# Swapping residues in an antibody against an ArsR family regulator

The target is a bacterial ArsR family transcriptional regulator: MVDNSSSLDTVFRALADPTRRAMLRELATHPRTVSELAAPFDISLAGASKHIQILERAGLIQREVQGRVHTCRLDARPLHVGAEWIRHYERFWNQKLDVLDSLLRAEDARTSTAPSPSLPRTRKPPTSRRKP

The starting antibody Fv, numbered sequentially along each chain: VH: QVQLKQSGAELVRPGASVKLSCKASGYTFTDYGMNWLKKRPGQGLEWIARIYPEDGYIYYNENFKDKATLTAEKSSSNVYMQLSSLTSEDSAVYFCARDKNKVGTISNGGLDVWGTGTTVTVSS VL: DIVMTQSQKFMSTSGGDRVSITCKTSQNLGNRVAWFQQKPGQSPKLLIYSASTRHTGVSDRFTGSGSGTEFIFTISYAQSEDLADYFCHQSTGTSSTFGAGTKLELK

Co-folded model of the target and the binder:
């Protein structure tokens, strides 16, 4: 399996900080100016700006400029890439060796995004034995 | 143990300046904001300013912007406040107090460690 | 700037009674309010932070409640050692504000 390590690395680095995760949580409720986003934190404005730049570089916020007002909005799209990477390994705990085997076979299928083999939403296994 | 040690009482003349100190010990100095506060008899506490020692950034109460100047010295874990052009209105007890939570966390309103206060008396 | 209003400057206790002090704020602060006690000649002492969380070592007779724009500090069984000034506090990235205080006195 080959991932887009540059984009994925940037997202995970941005998320590896509790202040930045809390800022994203604030933006999940509504958009905020830079000052409004910094205000609930014990932080310098310079420190807040550095965090916001890191989030912006990761594509996790979009900055909208109207005159002198800079408004930050959550953009959750890059989170989806990280979530898919994590979910691929989550099956390991649910499917033991079968999940591990699937990951090894998926190594050559990096361009395969077929929705069926990696993300089945089976409520019940249809082929399982029926003794509950 | 976490402590804030303040400099001793000051008796000064009107028009002079005074520099108060607050030495932090027992914790990582640059991880927390430091506040200065004014208390006059019969009046409530007034917040003067907060400095973040890591980057030296300061938030000032607008009413004290022309009165107080804060600095921090990382090597000695000291915060200083200079009060200029002193008048009788500046006679008070001045406290330093540390923000409870580390820089970057949601504020909880707490100031968990306080200095014992420095009395400044401006005599006419 | 954020205004913290304690409408009562003085409150009286006969001892053993319940005392409640209200702090109203000009903006929604969520739970970002703290309560302090100050006795004459002493530094302020943190009692409650995050609106309702007791600081380490604080008696369970002291409780805090409320959120948003109204916060209440309660002493369940007022004692002589509780005679002091009490005030609420908030901080933001740009400022810090105290209520004017409420003095608890013996009746």
């Amino acid at each position: 399996m080959v991932d887009n390590s540059s984009s994925l690395d940037t997202v995970f680095r941005a998320l590896a900080d509790p202040t930045r995760r809390a800022m994203l949580r604030e933006l999940a409720t509504h958009p905020r100016t830079v000052s409004e986003l910094a205000a609930p934190f014990d932080i310098s404005l310079a420190g807040a700006s550095k965090h916001i730049q890191i989030l912006e570089r990761a594509g996790l916020i979009q900055r909208e400029v109207q005159g002198r007002v800079h408004t930050c909005r959550l953009d959750a799209r890059p989170l989806h890439v990280g979530a898919e990477w994590i979910r691929h390994y989550e099956r390991f705990w649910n499917q033991k060796l079968d999940v591990l085997d699937s990951l090894l076979r998926a190594e050559d299928a990096r361009t395969s995004t077929a929705p069926s083999p990696s993300l089945p939403r089976t409520r019940k296994p249809p082929t399982s034995r029926r003794k509950p | 143990q976490v402590q804030l040690k303040q400099s001793g009482a000051e008796l000064v003349r009107p028009g002079a300046s005074v520099k108060l100190s607050c030495k932090a010990s027992g914790y990582t100095f640059t991880d927390y904001g430091m506040n200065w506060l004014k208390k006059r008899p019969g009046q409530g506490l007034e917040w003067i300013a907060r400095i973040y020692p890591e980057d030296g950034y300061i938030y000032y109460n607008e009413n004290f912007k022309d009165k107080a100047t804060l600095t921090a010295e990382k090597s000695s874990s000291n915060v200083y406040m200079q009060l200029s052009s002193l008048t009788s209105e500046d006679s008070a007890v001045y406290f330093c107090a540390r923000d409870k939570n580390k820089v970057g966390t949601i504020s909880n309103g707490g100031l968990d460690v306080w200095g014992t206060g420095t009395t400044v008396t401006v005599s006419s | 700037d954020i205004v913290m209003t304690q409408s009562q400057k003085f409150m009286s206790t006969s001892g053993g009674d319940r005392v409640s002090i209200t702090c109203k704020t000009s903006q929604n602060l969520g739970n970002r309010v703290a309560w302090f006690q100050q006795k004459p000649g002493q530094s302020p002492k943190l009692l409650i932070y995050s609106a309702s969380t007791r600081h380490t070592g604080v008696s369970d007779r002291f409780t805090g409640s409320g959120s948003g724009t109204e916060f209440i500090f309660t002493i369940s069984y007022a004692q002589s050692e509780d005679l002091a000034d009490y005030f609420c506090h908030q901080s933001t990235g740009t400022s810090s504000t105290f209520g004017a205080g409420t003095k608890l006195e013996l009746k």

Every structure here is a computed model, and every binding outcome a prediction rather than a measurement.

## CDR-H3 at target D42

Weaker or stronger: the binder with heavy-chain N101->T?

Prediction: stronger. The asparagine only grazes target D42, whereas threonine hydrogen-bonds to it, plausibly because its short, branched side chain holds a hydroxyl in the right place. The neighbours adjust too: heavy-chain Y52 gains a hydrogen bond to D42 and heavy-chain D99 settles against it, while heavy-chain S107 loses its bond to that residue. This variant becomes the running best.

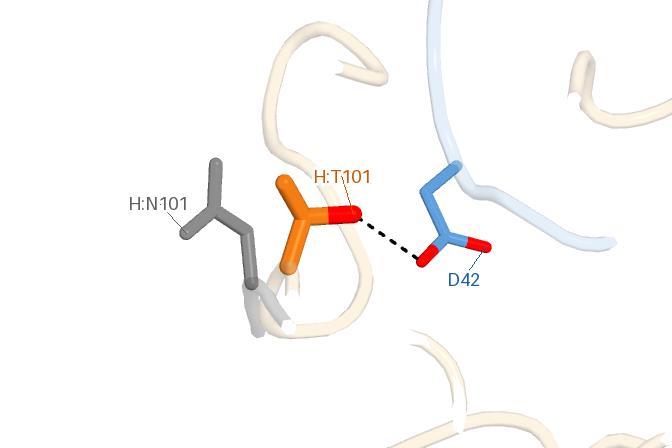
Heavy-chain N101->T beside target D42, with the old side chain in gray, the new one in orange and the target in blue. Each close-up shows one of several predicted models, with close polar atoms joined by dashes; the text counts only contacts that most of the models share.

## CDR-H2 and the target's P40 to L45 stretch

Would you keep the heavy-chain D55->Q variant or drop it?

Prediction: drop it; binding suffers badly. In CDR-H2, the aspartate hydrogen-bonds to target S44. Glutamine is longer and uncharged, so it may be a poorer partner for that serine. The variant yields no reliable bound structure, leaving that explanation untested.

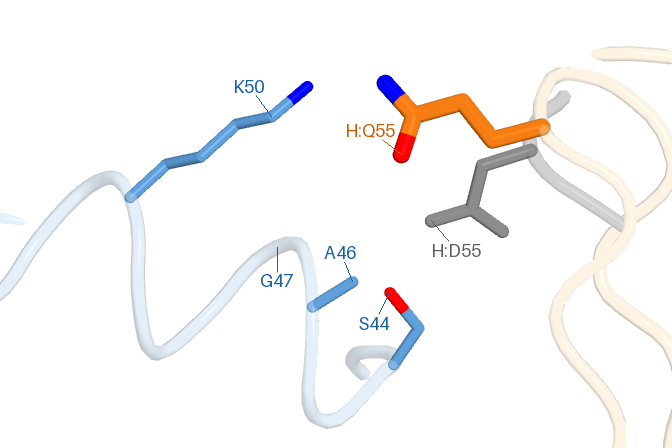
Heavy-chain D55->Q, overlaid on the earlier pose, with target S44, A46, G47 and K50.

Does heavy-chain Y59->P raise, lower or preserve binding to the target?

Prediction: it lowers it sharply. This CDR-H2 tyrosine rests against target S44 and hydrogen-bonds to the backbone of target I43 and L45. Proline has neither the reach nor the hydroxyl, and it could also distort the binder's backbone. No dependable pose emerges, and Y59 stays.

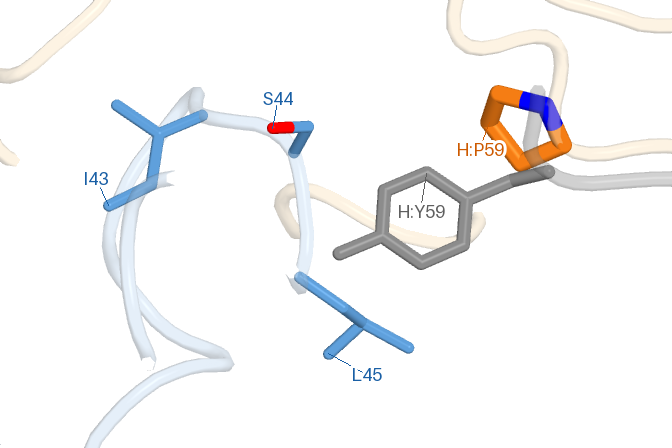
Heavy-chain Y59->P with target I43, S44 and L45.

Does the light-chain R32->F variant lose or gain affinity relative to the running best?

Prediction: it loses a great deal, and its placement on the target becomes uncertain. The arginine, in CDR-L1, lies against target P40. Aromatic rings often sit well on proline, so that contact alone doesn't explain the loss. Arginine's flexibility or charge may matter, and it is retained.

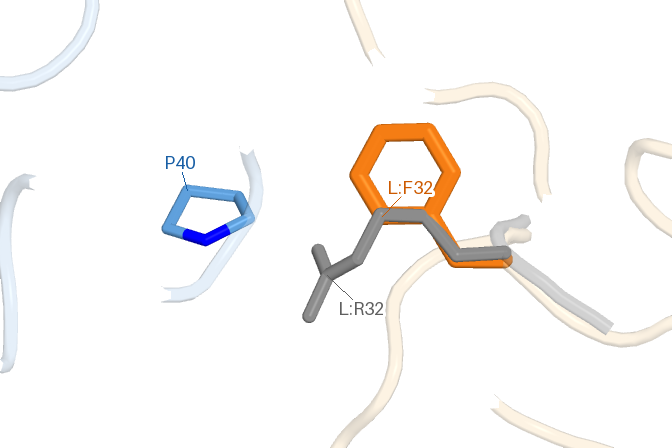
Light-chain R32->F, overlaid on the earlier pose, with target P40.

What's the verdict on heavy-chain Y59->F/S107->N?

Prediction: unfavourable, with much weaker binding and no trustworthy pose. Phenylalanine keeps the ring but lacks the hydroxyl that Y59 offers the backbone of target I43 and L45. Asparagine adds bulk in CDR-H3, where S107 bonds backbone to backbone with target P40. A need for the tyrosine hydroxyl would fit the proline result too, but either swap could be responsible here. Neither is kept.

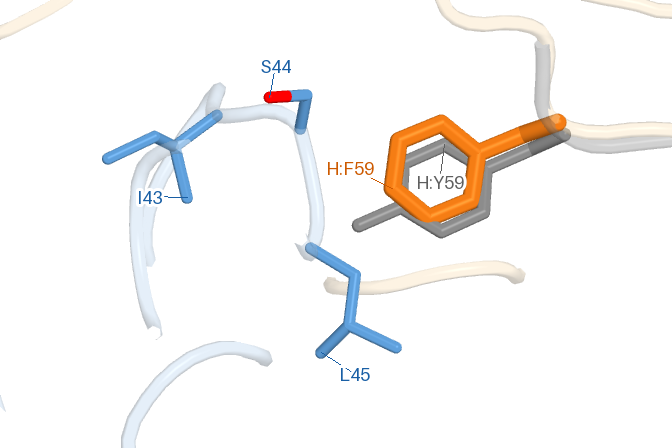
Heavy-chain Y59->F, overlaid on the earlier pose, with target I43, S44 and L45.

Is the binder with heavy-chain Y52->V weaker or stronger?

Prediction: far weaker. This CDR-H2 tyrosine spreads across target D42, I43 and S44, hydrogen-bonding to D42 and the I43 backbone. Valine is probably too short to cover that surface, and its side chain cannot form hydrogen bonds. The variant finds no convincing position on the target and is set aside.

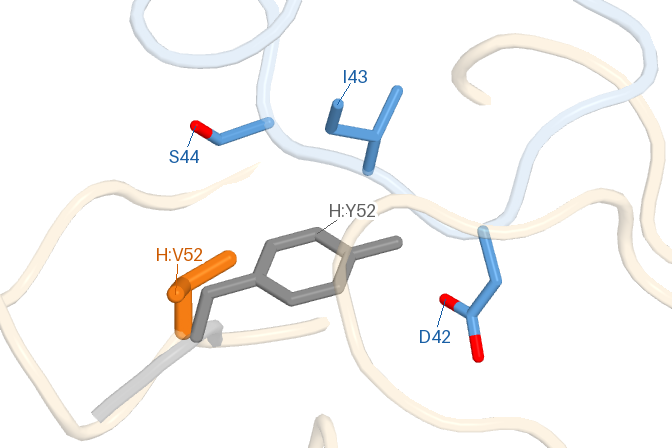
Heavy-chain Y52->V, overlaid on the earlier pose, with target D42, I43 and S44.

## CDR-H3 and the neighbouring light chain

Should the heavy-chain I106->V variant be kept or dropped?

Prediction: either way; binding hardly shifts. Both side chains nestle against target F41, suggesting that a slightly smaller hydrophobic group serves just as well. Heavy-chain S107 picks up a hydrogen bond to the target D42 backbone, to no evident benefit. The running best keeps isoleucine.

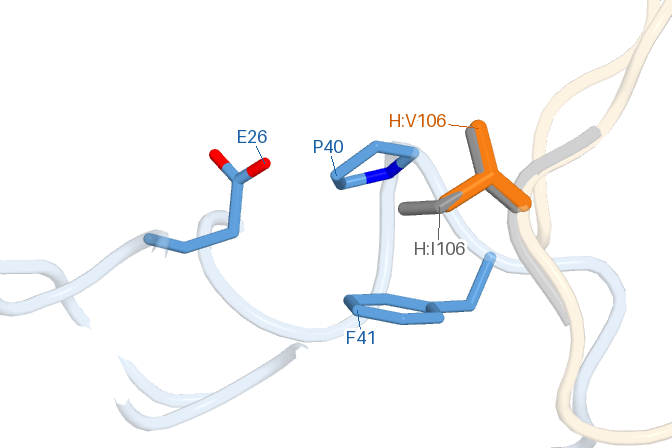
Heavy-chain I106->V with target E26, P40 and F41.

Does heavy-chain T101->V/V103->R raise, lower or preserve binding?

Prediction: it lowers it greatly. Valine at 101 has threonine's shape and still touches target D42, but the hydrogen bond is gone. At 103, valine's hydrophobic contact with target I43 gives way to an arginine that only brushes D42, despite their opposite charges. Light-chain G93 also loses its backbone bond to target F41. The blame cannot be divided between the swaps, and both are discarded.

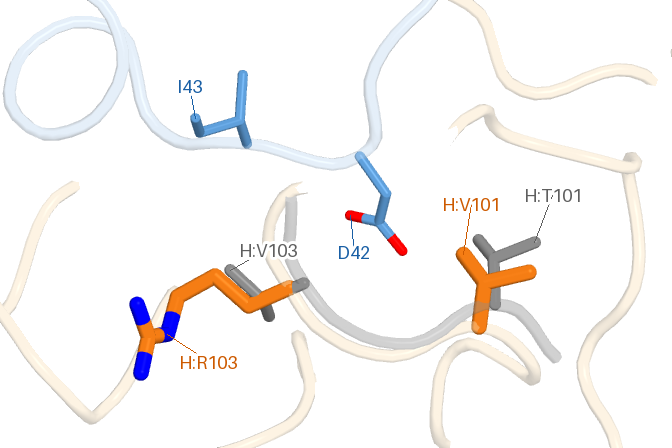
Heavy-chain T101->V/V103->R with target D42 and I43.

Could you tell me whether heavy-chain T105->S/light-chain G30->E loses or gains affinity against the running best?

Prediction: it gains affinity. Serine preserves threonine's backbone hydrogen bond with target D42, while position 30, in CDR-L1, has no consistent target contact as either glycine or glutamate. Heavy-chain S107 gains a bond to the D42 backbone, but that also happens with I106->V, which brings no predicted improvement. The contacts therefore don't explain the gain, and neither swap can claim it alone. Both join the running best.

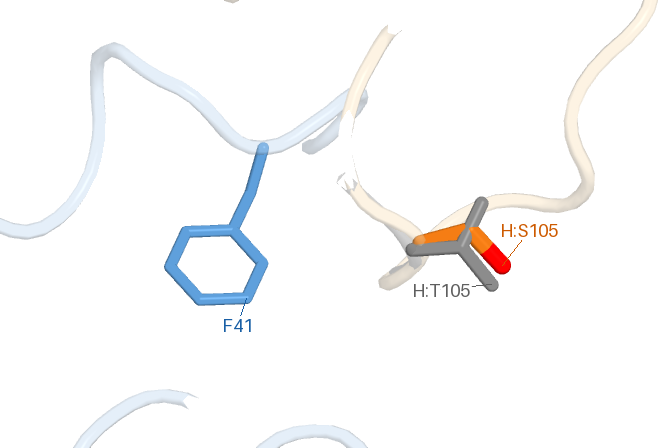
Heavy-chain T105->S with target F41.

What's the verdict on heavy-chain D99->N?

Prediction: favourable; binding improves. The aspartate presses against target D42, putting negative charges close together. Asparagine is nearly the same size but neutral, and it keeps the contact while adding a hydrogen bond. Heavy-chain T101 now fits snugly against D42 as well. Replacing repulsion with a hydrogen-bond donor is the likely benefit, and N99 is carried forward.

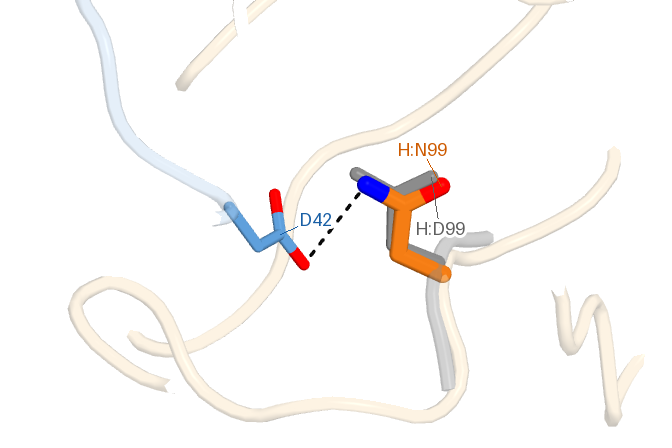
Heavy-chain D99->N with target D42.

## Around the target's A39 to L45 segment

Weaker or stronger: the binder with light-chain G93->D?

Prediction: neither. This CDR-L3 glycine bonds backbone to backbone with target A39 and F41. Aspartate keeps the A39 bond and loses the F41 one, which suggests that the latter is dispensable and that there is room for a side chain. The running best retains glycine.

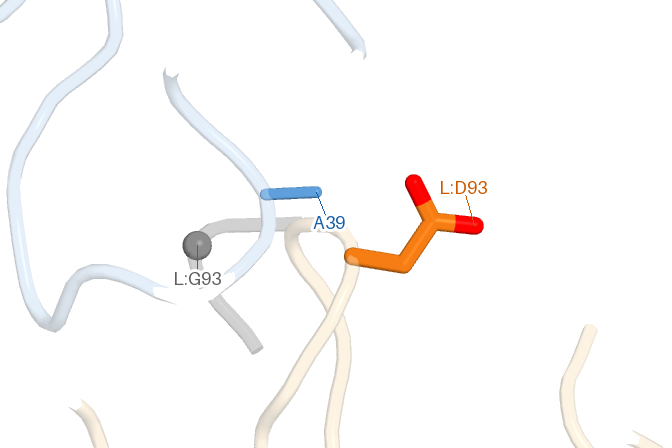
Light-chain G93->D with target A39, the old binder overlaid on the new pose.

Would you keep the heavy-chain Y57->F variant or drop it?

Prediction: either way; binding is about the same. Both rings lie against target S44 and L45. Unlike Y52 and Y59, this CDR-H2 tyrosine makes no hydrogen bond to the target, so the ring appears to do the work. Y57 remains.

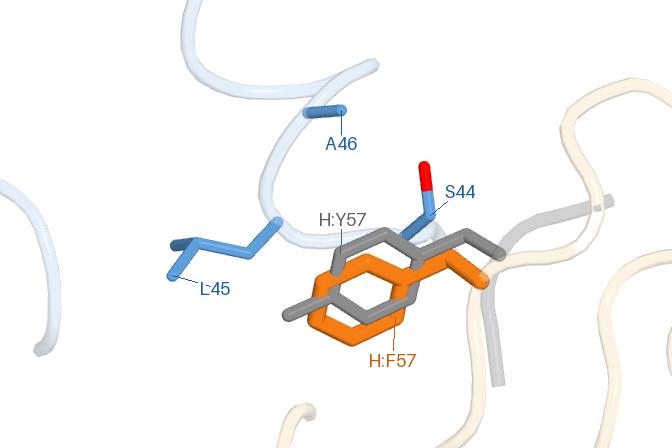
Heavy-chain Y57->F with target S44, L45 and A46.

Does heavy-chain G104->H raise, lower or preserve binding to the target?

Prediction: it lowers it steeply. This CDR-H3 glycine uses its backbone to hydrogen-bond with target T19 and the backbone of target D42. Such a close approach may leave no room for histidine, or may need a backbone shape that favours glycine. The variant cannot be placed reliably, so G104 stays.

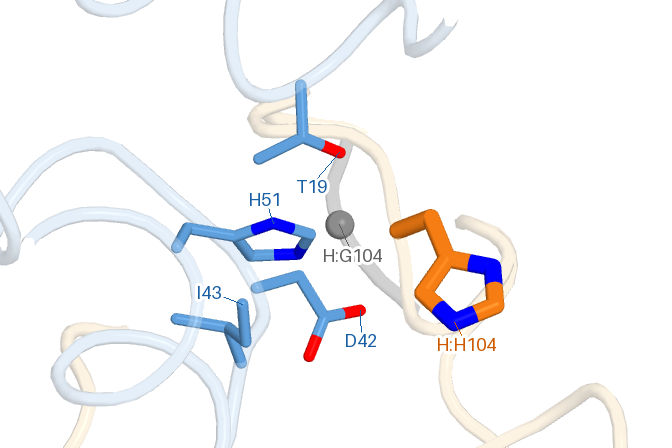
Heavy-chain G104->H, overlaid on the earlier pose, with target T19, D42, I43 and H51.

Does the heavy-chain N99->Q variant lose or gain affinity relative to the running best?

Prediction: neither gain nor loss. Glutamine touches and hydrogen-bonds to target D42 just as asparagine does. Together with the aspartate result, this suggests that a neutral amide matters more than its exact length. N99 is retained.

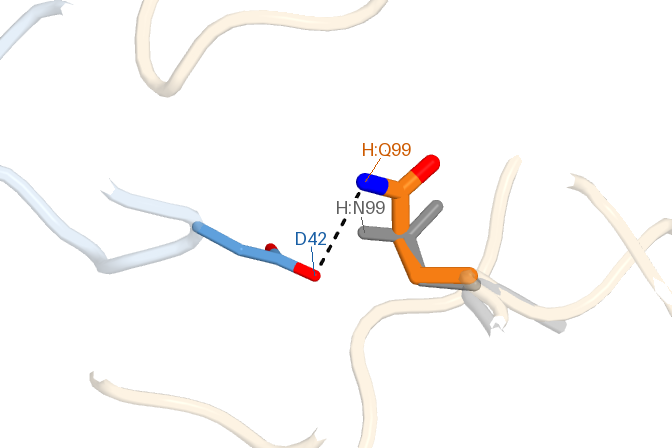
Heavy-chain N99->Q with target D42.

## The whole interface

The best design overall combines heavy-chain D99->N/N101->T/T105->S with light-chain G30->E. It is predicted to bind far better than the starting antibody, although its modelled interface is only moderately certain.

Its sequence: VH: QVQLKQSGAELVRPGASVKLSCKASGYTFTDYGMNWLKKRPGQGLEWIARIYPEDGYIYYNENFKDKATLTAEKSSSNVYMQLSSLTSEDSAVYFCARNKTKVGSISNGGLDVWGTGTTVTVSS VL: DIVMTQSQKFMSTSGGDRVSITCKTSQNLENRVAWFQQKPGQSPKLLIYSASTRHTGVSDRFTGSGSGTEFIFTISYAQSEDLADYFCHQSTGTSSTFGAGTKLELK

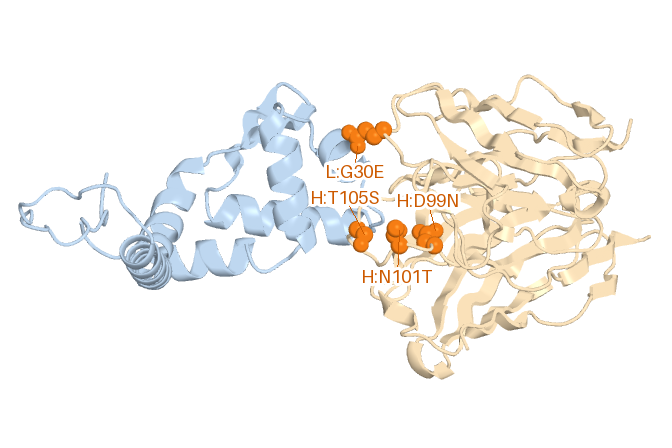
The final complex, with the target in pale blue, the binder in pale orange and the side chains that differ from the start as orange spheres.

The predictions favour a binder that grips the target's P40 to S44 loop and surrounds D42 with neutral hydrogen-bond donors: an amide at heavy-chain 99, threonine at 101 and tyrosine at 52. They also favour keeping heavy-chain D55 for target S44, heavy-chain Y59 for the backbone of target I43 and L45, and light-chain R32 against target P40. Heavy-chain 104 to 107 hold the loop largely through their backbone, with glycine preferred at 104.

There is latitude at heavy-chain 57 (tyrosine or phenylalanine), heavy-chain 106 (isoleucine or valine) and light-chain 93 (glycine or aspartate). Heavy-chain V103 and S107 are sensible to keep, though neither is tested alone. Heavy-chain S105 and light-chain E30 are supported only as a pair, and E30 ends up near the like-charged target E26.

The models argue against a negative charge beside target D42, bulk at heavy-chain 104, and swaps that strip the hydrogen-bonding tyrosines from CDR-H2.